The target was an HPr family phosphocarrier protein from an unclassified Arthrobacter.

Target sequence: MYTRKATVAASVGLHARPAAVFVRAVNQTGLPVTLTKDGTAIVDGRSLLEVMSADFRHGTVVEIAVGTCDADEKAIRKAVDHLADLLHTDLTDPS

Starting nanobody, numbered sequentially along the chain: EVQLVESGGGLVQAGGSLRLFCAASGFLSPNNNAAWLRQAPGKRREWVALITPGGSTKYADSVKDRFTISRDNAKNTVSLQMNSLKPEDTAIYFCARDIPDATILWGQGTQVTVSS

Predicted starting complex, target first:
Amino acid sequence: MYTRKATVAASVGLHARPAAVFVRAVNQTGLPVTLTKDGTAIVDGRSLLEVMSADFRHGTVVEIAVGTCDADEKAIRKAVDHLADLLHTDLTDPS
Amino acid sequence: EVQLVESGGGLVQAGGSLRLFCAASGFLSPNNNAAWLRQAPGKRREWVALITPGGSTKYADSVKDRFTISRDNAKNTVSLQMNSLKPEDTAIYFCARDIPDATILWGQGTQVTVSS
């Protein structure tokens, strides 16, 4: 299973507009992306409510993974790497 | 267009119970996460409880074992049973739904006041 750890760079954390930017990017992958921190409960990265309720603050190390799906492994790695890179931005200027 | 409307708030003594309800004012797919959040005076809005379309629930530690979130997918309603209420639970309670394109649909809020 391919996963990446990334540190939340956005100063406000994954809240408000930064959270919406990130969740939109997750949904654009079409994959069942999950997020975890500190071994806590798995968060559905496709849900803005779940992401914001998990309180991913600035500097939090987040583990990005993809749940069970039929997608090609290379597509999964590309998506996870992209999302990890995105977390390292301030998430203030969505594409 | 579609609005979420909360009800069931009010004044209650500590140790008492209230049940909050949330309904949509128009068509809203029931296939989304629903949540209750709250905002006490001078504080940030905080997460209280979340329920998935399939019925899985999550709770903030401060309300675990006292509050129960539930949903009725046929009626497309969400409720929050609040037991063993404390003055610290005093807040405006908002219901919310995940909707497409990374958007949250918010209700207007209902006041809950717990007196000692």
């Amino acid at each position: 299973m391919y996963t990446r750890k990334a540190t939340v760079a956005a100063s406000v954390g994954l809240h408000a507009r930064p959270a919406a930017v990130f969740v939109r990017a997750v949904n654009q992958t079409g994959l069942p992306v999950t997020l975890t921190k500190d071994g806590t409960a798995i968060v559905d990265g496709r849900s803005l409510l779940e992401v914001m309720s998990a309180d991913f603050r600035h500097g939090t190390v987040v583990e990005i993974a993809v749940g069970t799906c039929d997608a090609d492994e290379k597509a999964i790695r590309k998506a996870v790497d992209h999302l990890a890179d995105l977390l390292h931005t301030d998430l203030t200027d969505p594409s | 267009e579609v609005q979420l409307v909360e009800s069931g708030g009010g004044l209650v003594q500590a140790g008492g119970s209230l049940r909050l309800f949330c309904a949509a004012s128009g068509f809203l797919s029931p296939n989304n996460n629903a949540a209750w959040l709250r905002q006490a005076p001078g504080k940030r809005r905080e997460w209280v409880a979340l329920i998935t379309p399939g019925g899985s629930t999550k709770y903030a530690d401060s309300v675990k074992d006292r509050f129960t979130i539930s949903r009725d997918n046929a009626k497309n309603t969400v409720s929050l049973q609040m037991n063993s209420l404390k003055p610290e639970d005093t807040a405006i309670y908002f219901c919310a739904r995940d909707i497409p394109d990374a958007t949250i649909l918010w209700g207007q809020g209902t006041q809950v006041t717990v007196s000692s």

All structures and effects on binding described here were predicted by computation, and none was measured.

The first candidate made two edits to the starting nanobody, Asn33Glu in CDR1 and Asp98Ile in CDR3. Asn33 had hydrogen-bonded to the target's Ser47 and Glu50. Asp98 had rested against target Ser47 and Leu49, forming hydrogen bonds to Ser47 and the backbone of Leu48 and Leu49. The candidate scored far below the starting design, which remained the baseline, and could not be placed reliably on the target. Glutamate may have been repelled by Glu50, and an isoleucine side chain cannot form hydrogen bonds, so either edit could have been responsible.

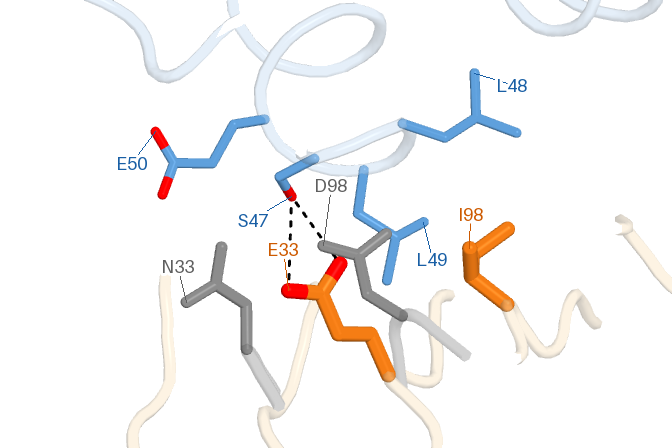
Asn33Glu and Asp98Ile are shown with old side chains in gray, new ones in orange, and target Ser47, Leu48, Leu49 and Glu50 in blue. Only one of the repeated predictions is pictured each time, with dashes for its possible hydrogen bonds; the text goes by what most predictions agree on, which may be fewer bonds.

Leu50Tyr in CDR2 was paired with Asp101Glu in CDR3. The binder's Leu50 had lain against target Leu49 and Glu50, while Asp101 had formed a salt bridge with target Arg24. Together the edits were predicted to impair binding severely. No dependable bound arrangement emerged. Since glutamate kept the negative charge, the bulky tyrosine was the more natural suspect, although neither edit was tested alone.

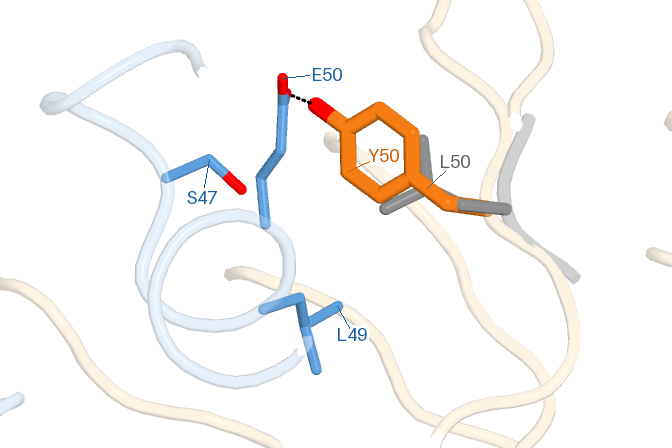
Leu50Tyr is shown beside target Ser47, Leu49 and Glu50.

Another candidate combined Asp98Tyr and Thr103Val, both in CDR3. Asp98 had bonded to the target's Ser47 to Leu49 segment, whereas Thr103 had no lasting contact. This pair fell far below the baseline, and its position on the target was uncertain. A large aromatic ring was probably a poor substitute for a compact carboxylate held close to the target's backbone.

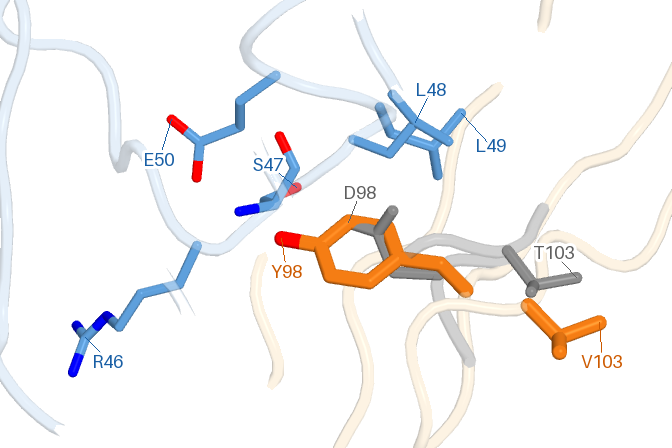
Asp98Tyr and Thr103Val are overlaid on the baseline pose, with target Arg46 through Glu50.

Lys58Leu and Asp98Asn came next. Lys58, in CDR2, had made a salt bridge with target Glu50, just along the chain from the residues held by the binder's Asp98. The prediction was a large impairment of binding, with no trustworthy model of the complex. Leucine could not keep the salt bridge. Asparagine has nearly the shape of aspartate, but it lacks the charge and replaces an accepting oxygen with a hydrogen-bond donor. Either loss might have mattered.

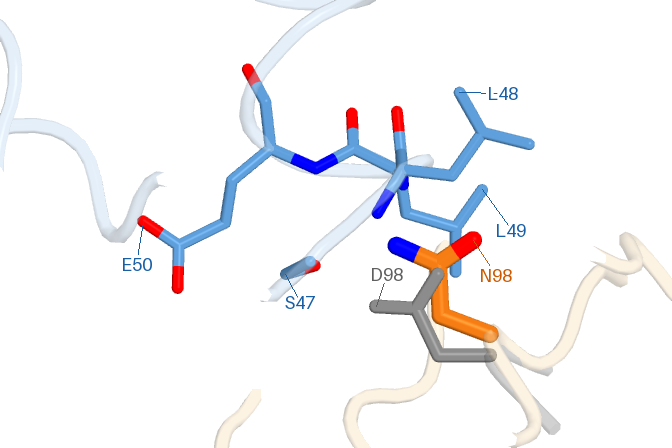
Asp98Asn is superimposed on the baseline pose near target Ser47, Leu48, Leu49 and Glu50.

Ala102Gly changed a CDR3 alanine that had sat against Val23 and Arg24 on a target helix. It scored below the baseline, and its contacts could not be assigned with confidence. Glycine lacks the methyl group and allows more backbone motion, so the edit may have both removed a small nonpolar contact and loosened the loop.

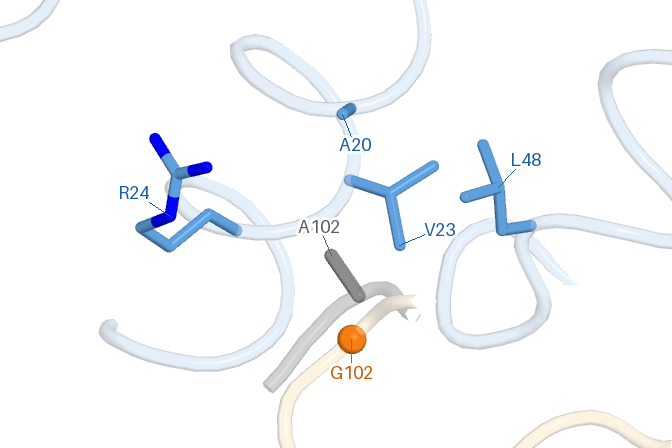
Ala102Gly is laid onto the baseline pose beside target Ala20, Val23, Arg24 and Leu48.

Leu50Lys and Asp98Thr altered two binder residues that had both touched target Leu49, the aspartate also bonding to its backbone. Binding was predicted to be greatly impaired. The nanobody found no well-defined position. Lysine would have brought a charge up to a hydrophobic side chain, and threonine, neutral and branched, was unlikely to reproduce the carboxylate's hydrogen bonds.

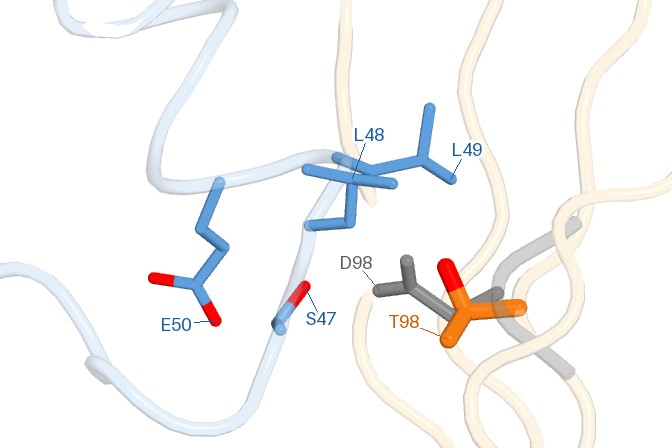
Asp98Thr is placed on the baseline pose with target Ser47 through Glu50.

Ala35Thr replaced a CDR1 alanine whose methyl group had met target Leu49. This candidate scored far below the baseline and gave no reliable binding geometry. Threonine adds a methyl and a hydroxyl close to the backbone. So large an effect from so modest an addition suggested that there was little spare room beside Leu49, and perhaps no partner for the hydroxyl.

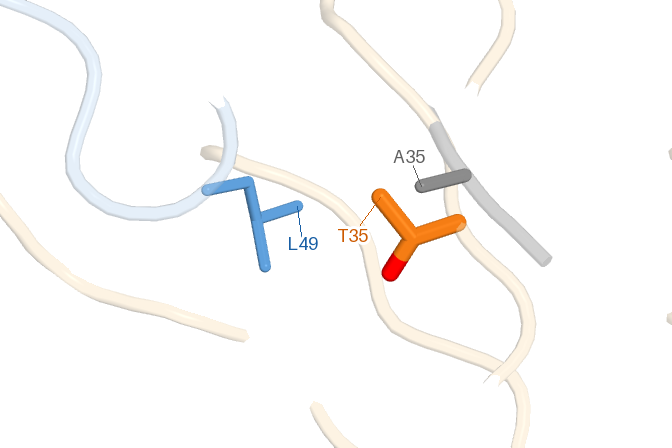
Ala35Thr is shown next to target Leu49.

Asp98Leu was tried alone, replacing the side chain that had bonded to target Ser47 and the backbone of Leu48 and Leu49. It was predicted to impair binding sharply, and the bound arrangement was left unresolved. This time the effect belonged to position 98. The target passed from a loop at Ser47 into a helix at Leu48, and the first turn of a helix exposes backbone NH groups that suit a negatively charged acceptor. Leucine, though branched much like aspartate, presumably left those groups unsatisfied.

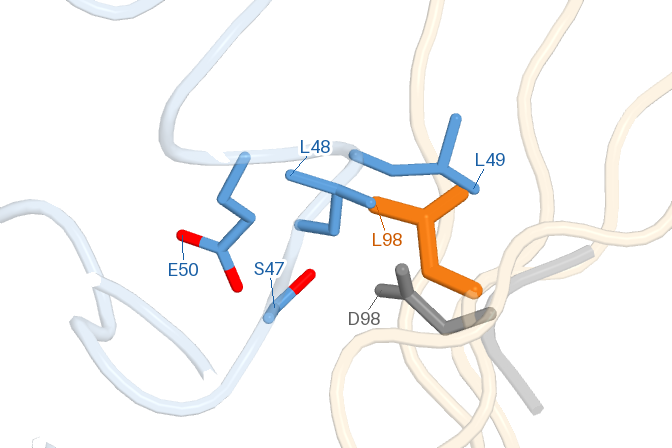
Asp98Leu is overlaid on the baseline pose beside target Ser47, Leu48, Leu49 and Glu50.

The next candidate carried Ala34Thr in CDR1 and Thr103Glu in CDR3. Ala34 had only grazed target Leu49, and Thr103 had no regular partner. It scored about level with the baseline, and neither edit was kept. Thr34 still grazed Leu49, while Glu103 just reached target Leu48. Both side chains seemed peripheral enough to accept these substitutions, although opposing effects could have cancelled.

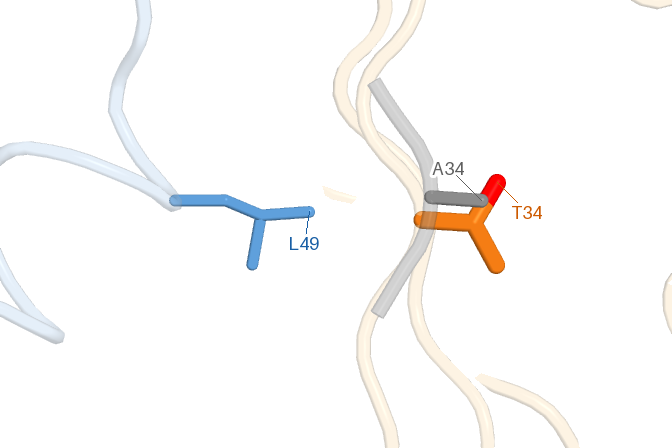
Ala34Thr is drawn with target Leu49.

Ala35Thr was then combined with Lys58Gly, changing the alanine beside target Leu49 and the lysine paired with target Glu50. The result lay far below the baseline, with no convincing placement of the binder. Ala35Thr had produced a large drop by itself, so this candidate revealed little about the worth of the salt bridge.

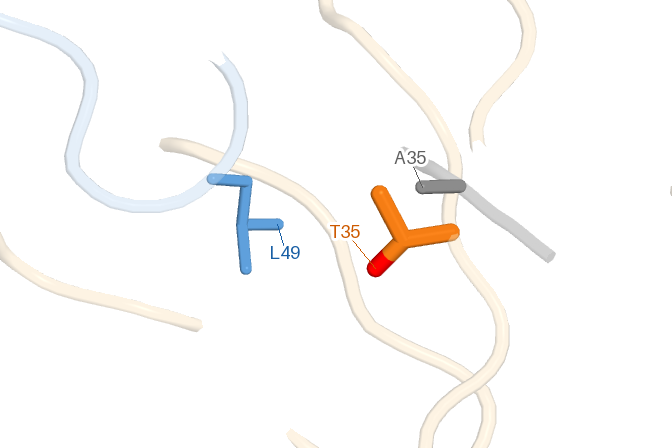
The Ala35Thr edit of this pair appears beside target Leu49.

Asn33Leu was made together with Arg97Val. The binder's Asn33 had hydrogen-bonded to target Ser47 and Glu50, and Arg97 in CDR3 had made only glancing contact with target Leu49. The pair was predicted to impair binding. The modelled complex was too uncertain to show new contacts. Losing the polar group at position 33 was a plausible cause, but valine might also have changed how CDR3 was supported.

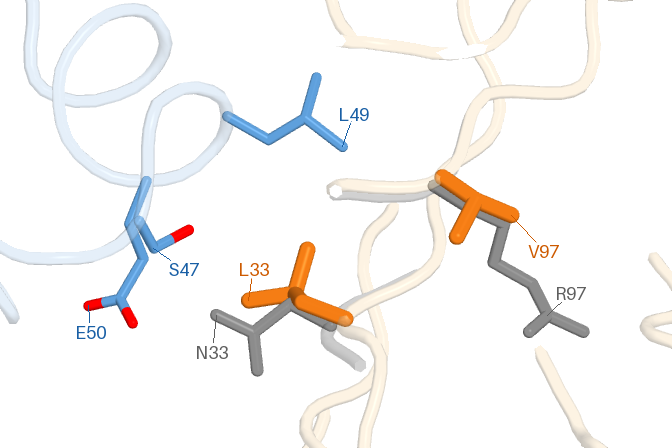
Asn33Leu and Arg97Val are shown with target Ser47, Leu49 and Glu50.

Leu50Thr and Arg97Gly shortened two binder side chains, the first of which had covered target Leu49 and Glu50 while the second had skimmed Leu49. This candidate scored far below the baseline and had no clear orientation on the target. Threonine may have offered too little hydrophobic surface, or glycine may have made the backbone next to the binder's Asp98 too mobile.

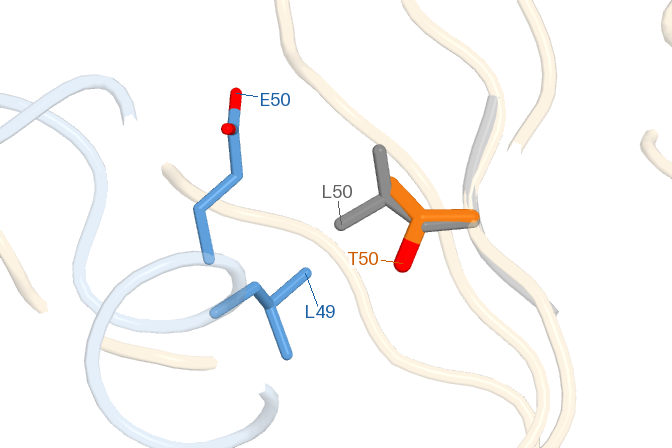
Leu50Thr is superimposed on the baseline pose near target Leu49 and Glu50.

Asp98Gly removed the side chain that had engaged target Ser47, Leu48 and Leu49. A large impairment of binding was predicted, and no credible complex was obtained. Glycine has no side chain to cause a clash, so crowding could not account for every result at this position. The simplest explanation covering all the replacements was loss of the carboxylate and its hydrogen bonds.

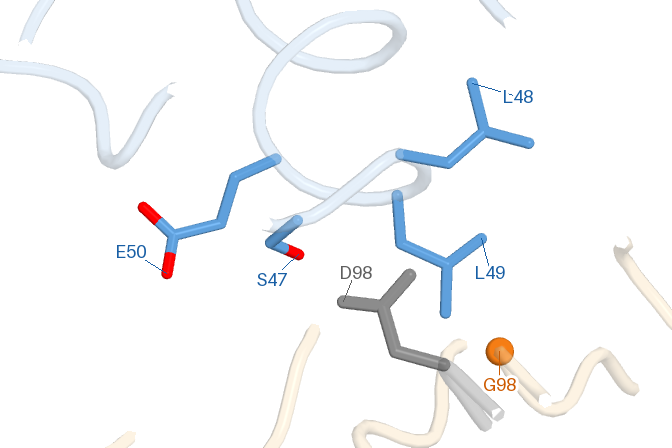
Asp98Gly is drawn beside target Ser47 through Glu50.

Thr103Arg changed the CDR3 threonine that had made no consistent contact with the target. It scored above the baseline and was carried forward as the new one. Arg103 only brushed target Leu48, as glutamate had done there in a candidate with no gain, so the contacts did not explain the improvement. An effect of charge or loop conformation was possible.

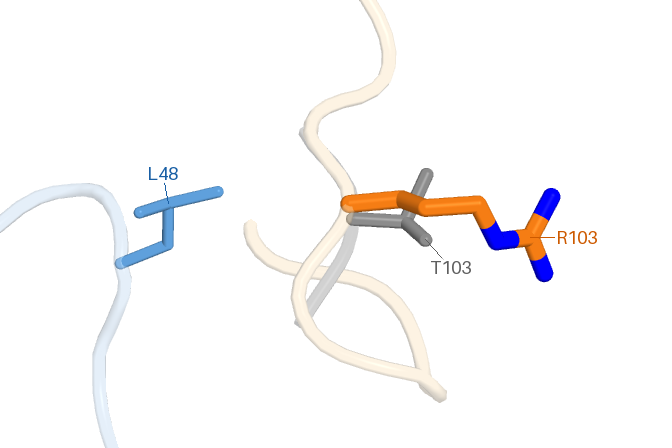
Thr103Arg is shown near target Leu48.

On that background, Pro30Arg and Asn33Ser were introduced in CDR1. Pro30 had no persistent target contact, while Asn33 had bonded to target Ser47 and Glu50. The pair was predicted to improve binding, and both edits joined Thr103Arg in the baseline. Arg30 found no stable partner either. Ser33 gave up the bond to Ser47 but kept one to Glu50 and nestled against that residue, and the binder's Lys58 gained a hydrogen bond to the backbone of target Ser53. The smaller polar side chain may have let the surfaces settle together more favorably, though its contribution could not be separated from that of replacing the proline.

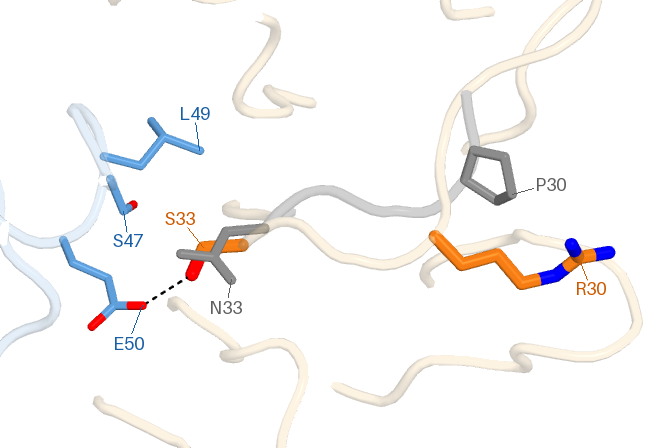
Pro30Arg and Asn33Ser appear with target Ser47, Leu49 and Glu50.

Asn31Asp put a negative charge at a CDR1 position that had no sustained contact with the target. Predicted binding was essentially unchanged, and the baseline kept its asparagine. Aspartate did not engage the target either, which probably explained why the charge mattered so little.

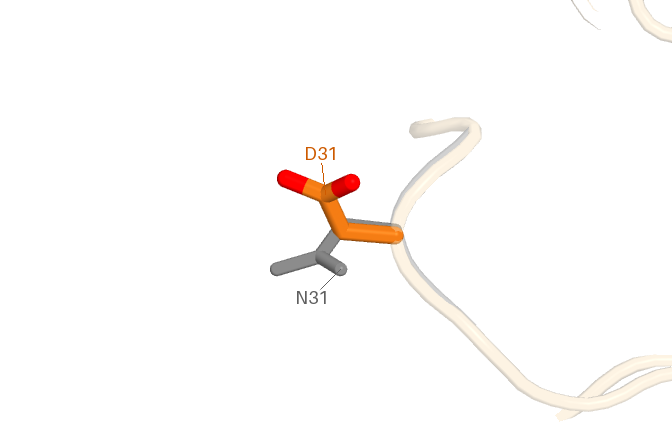
Asn31Asp is shown with no target residue near enough to be drawn.

Ala34Tyr and Ala35Leu enlarged neighboring CDR1 residues. Ala34 had lightly touched target Leu49, and Ala35 had sat directly against it. The candidate scored far below the baseline. Both new residues kept those contacts, but the binder's framework residue Trp47 lost target Leu49 and Met52, and its CDR3 residue Ala96 also lost Leu49. The added bulk apparently held Leu49 away from its other partners. That agreed with the earlier threonine result at position 35, although the tyrosine could have contributed.

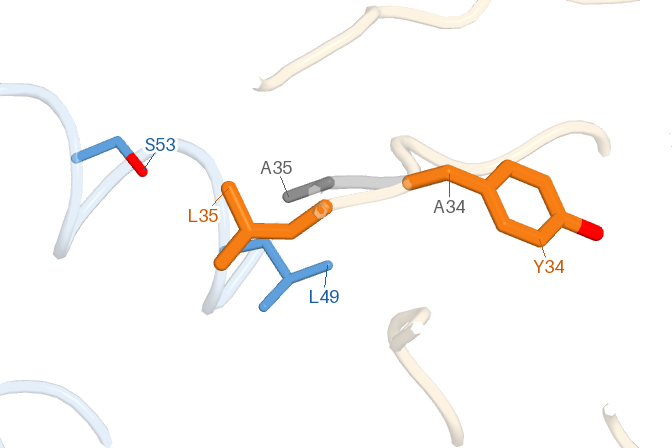
Ala34Tyr and Ala35Leu are shown with target Leu49 and Ser53.

Ala35Val was paired with Ala102Glu. In the baseline, Ala35 met target Leu49, and Ala102 lay against target Ala20, Val23 and Arg24. These edits were predicted to impair binding greatly. Glu102 lost Ala20 but kept the other contacts, adding a salt bridge to Arg24 and a hydrogen bond to target Asn27. Val35 still touched Leu49, and the binder's Trp47 gained a hydrogen bond to target Ser53. However, Trp47 parted from Leu49 and Met52, and the binder's Leu50 also lost Leu49. The new polar bonds seemingly could not make up for the disturbed hydrophobic packing. A larger residue at position 35 was again a likely cause, and the effect of Glu102 alone remained unknown.

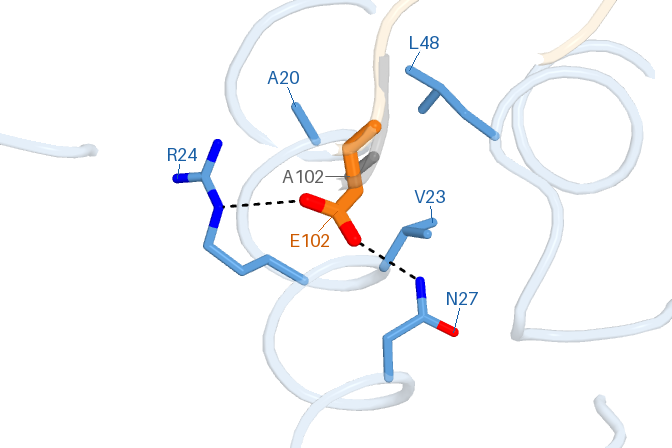
Ala102Glu is drawn among target Ala20, Val23, Arg24, Asn27 and Leu48.

Ile104Pro replaced a CDR3 isoleucine that had spanned target Leu48 and Leu49. It scored far below the baseline and was not kept. Pro104 reached only Leu48, while the binder's Ala35 lost target Leu49 and its Ala102 lost target Ala20. Proline has less reach and constrains the backbone, so it probably both removed a hydrophobic contact and shifted the loop.

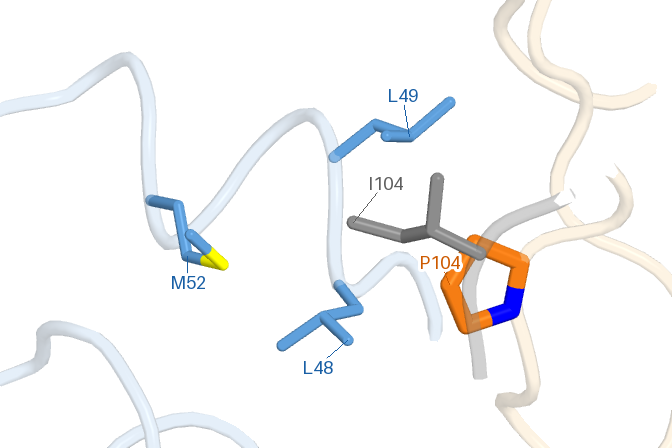
Ile104Pro is shown beside target Leu48, Leu49 and Met52.

The best design overall carried Pro30Arg, Asn33Ser and Thr103Arg. It scored far above the starting nanobody, and its interface was predicted with moderate confidence.

Final sequence: EVQLVESGGGLVQAGGSLRLFCAASGFLSRNNSAAWLRQAPGKRREWVALITPGGSTKYADSVKDRFTISRDNAKNTVSLQMNSLKPEDTAIYFCARDIPDARILWGQGTQVTVSS

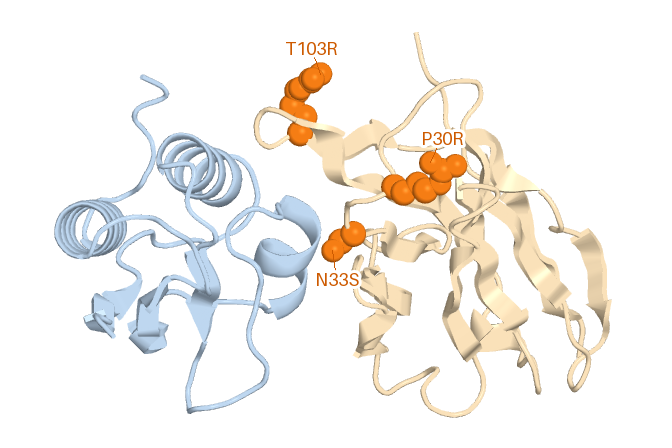
The whole final complex is shown with the target in pale blue, the binder in pale orange, and the side chains from Pro30Arg, Asn33Ser and Thr103Arg as orange spheres.

The predictions favored a binder that fitted closely around target Leu49 and bonded to the backbone at the start of its helix. Binder Ala35, Trp47, Leu50, Ala96 and Ile104 supplied the nonpolar surroundings, with Trp47 extending to target Met52 and Ser53 and Ile104 to target Leu48. Asp98 supplied the hydrogen bonds, and every candidate that replaced it scored far below its baseline. Position 35 appeared to need a side chain as small as alanine, whereas positions 50 and 104 did best with their larger aliphatic residues.

Around that center, the favored binder had a small hydrogen-bonding residue at position 33 facing target Glu50, which the binder's Thr52 also touched. Its Lys58 bonded to the backbone of target Ser53, and its Ala102 rested against target Ala20, Val23 and Arg24. The starting salt bridges from binder Lys58 and Asp101 were not part of the final interface, and the arginines at binder positions 30 and 103 were retained with little or no direct contact. The predictions thus favored exploring the rim while avoiding replacement of Asp98, added bulk at position 35, glycine at 102, proline at 104 and, on the weaker evidence of paired edits, polar or aromatic residues at 50.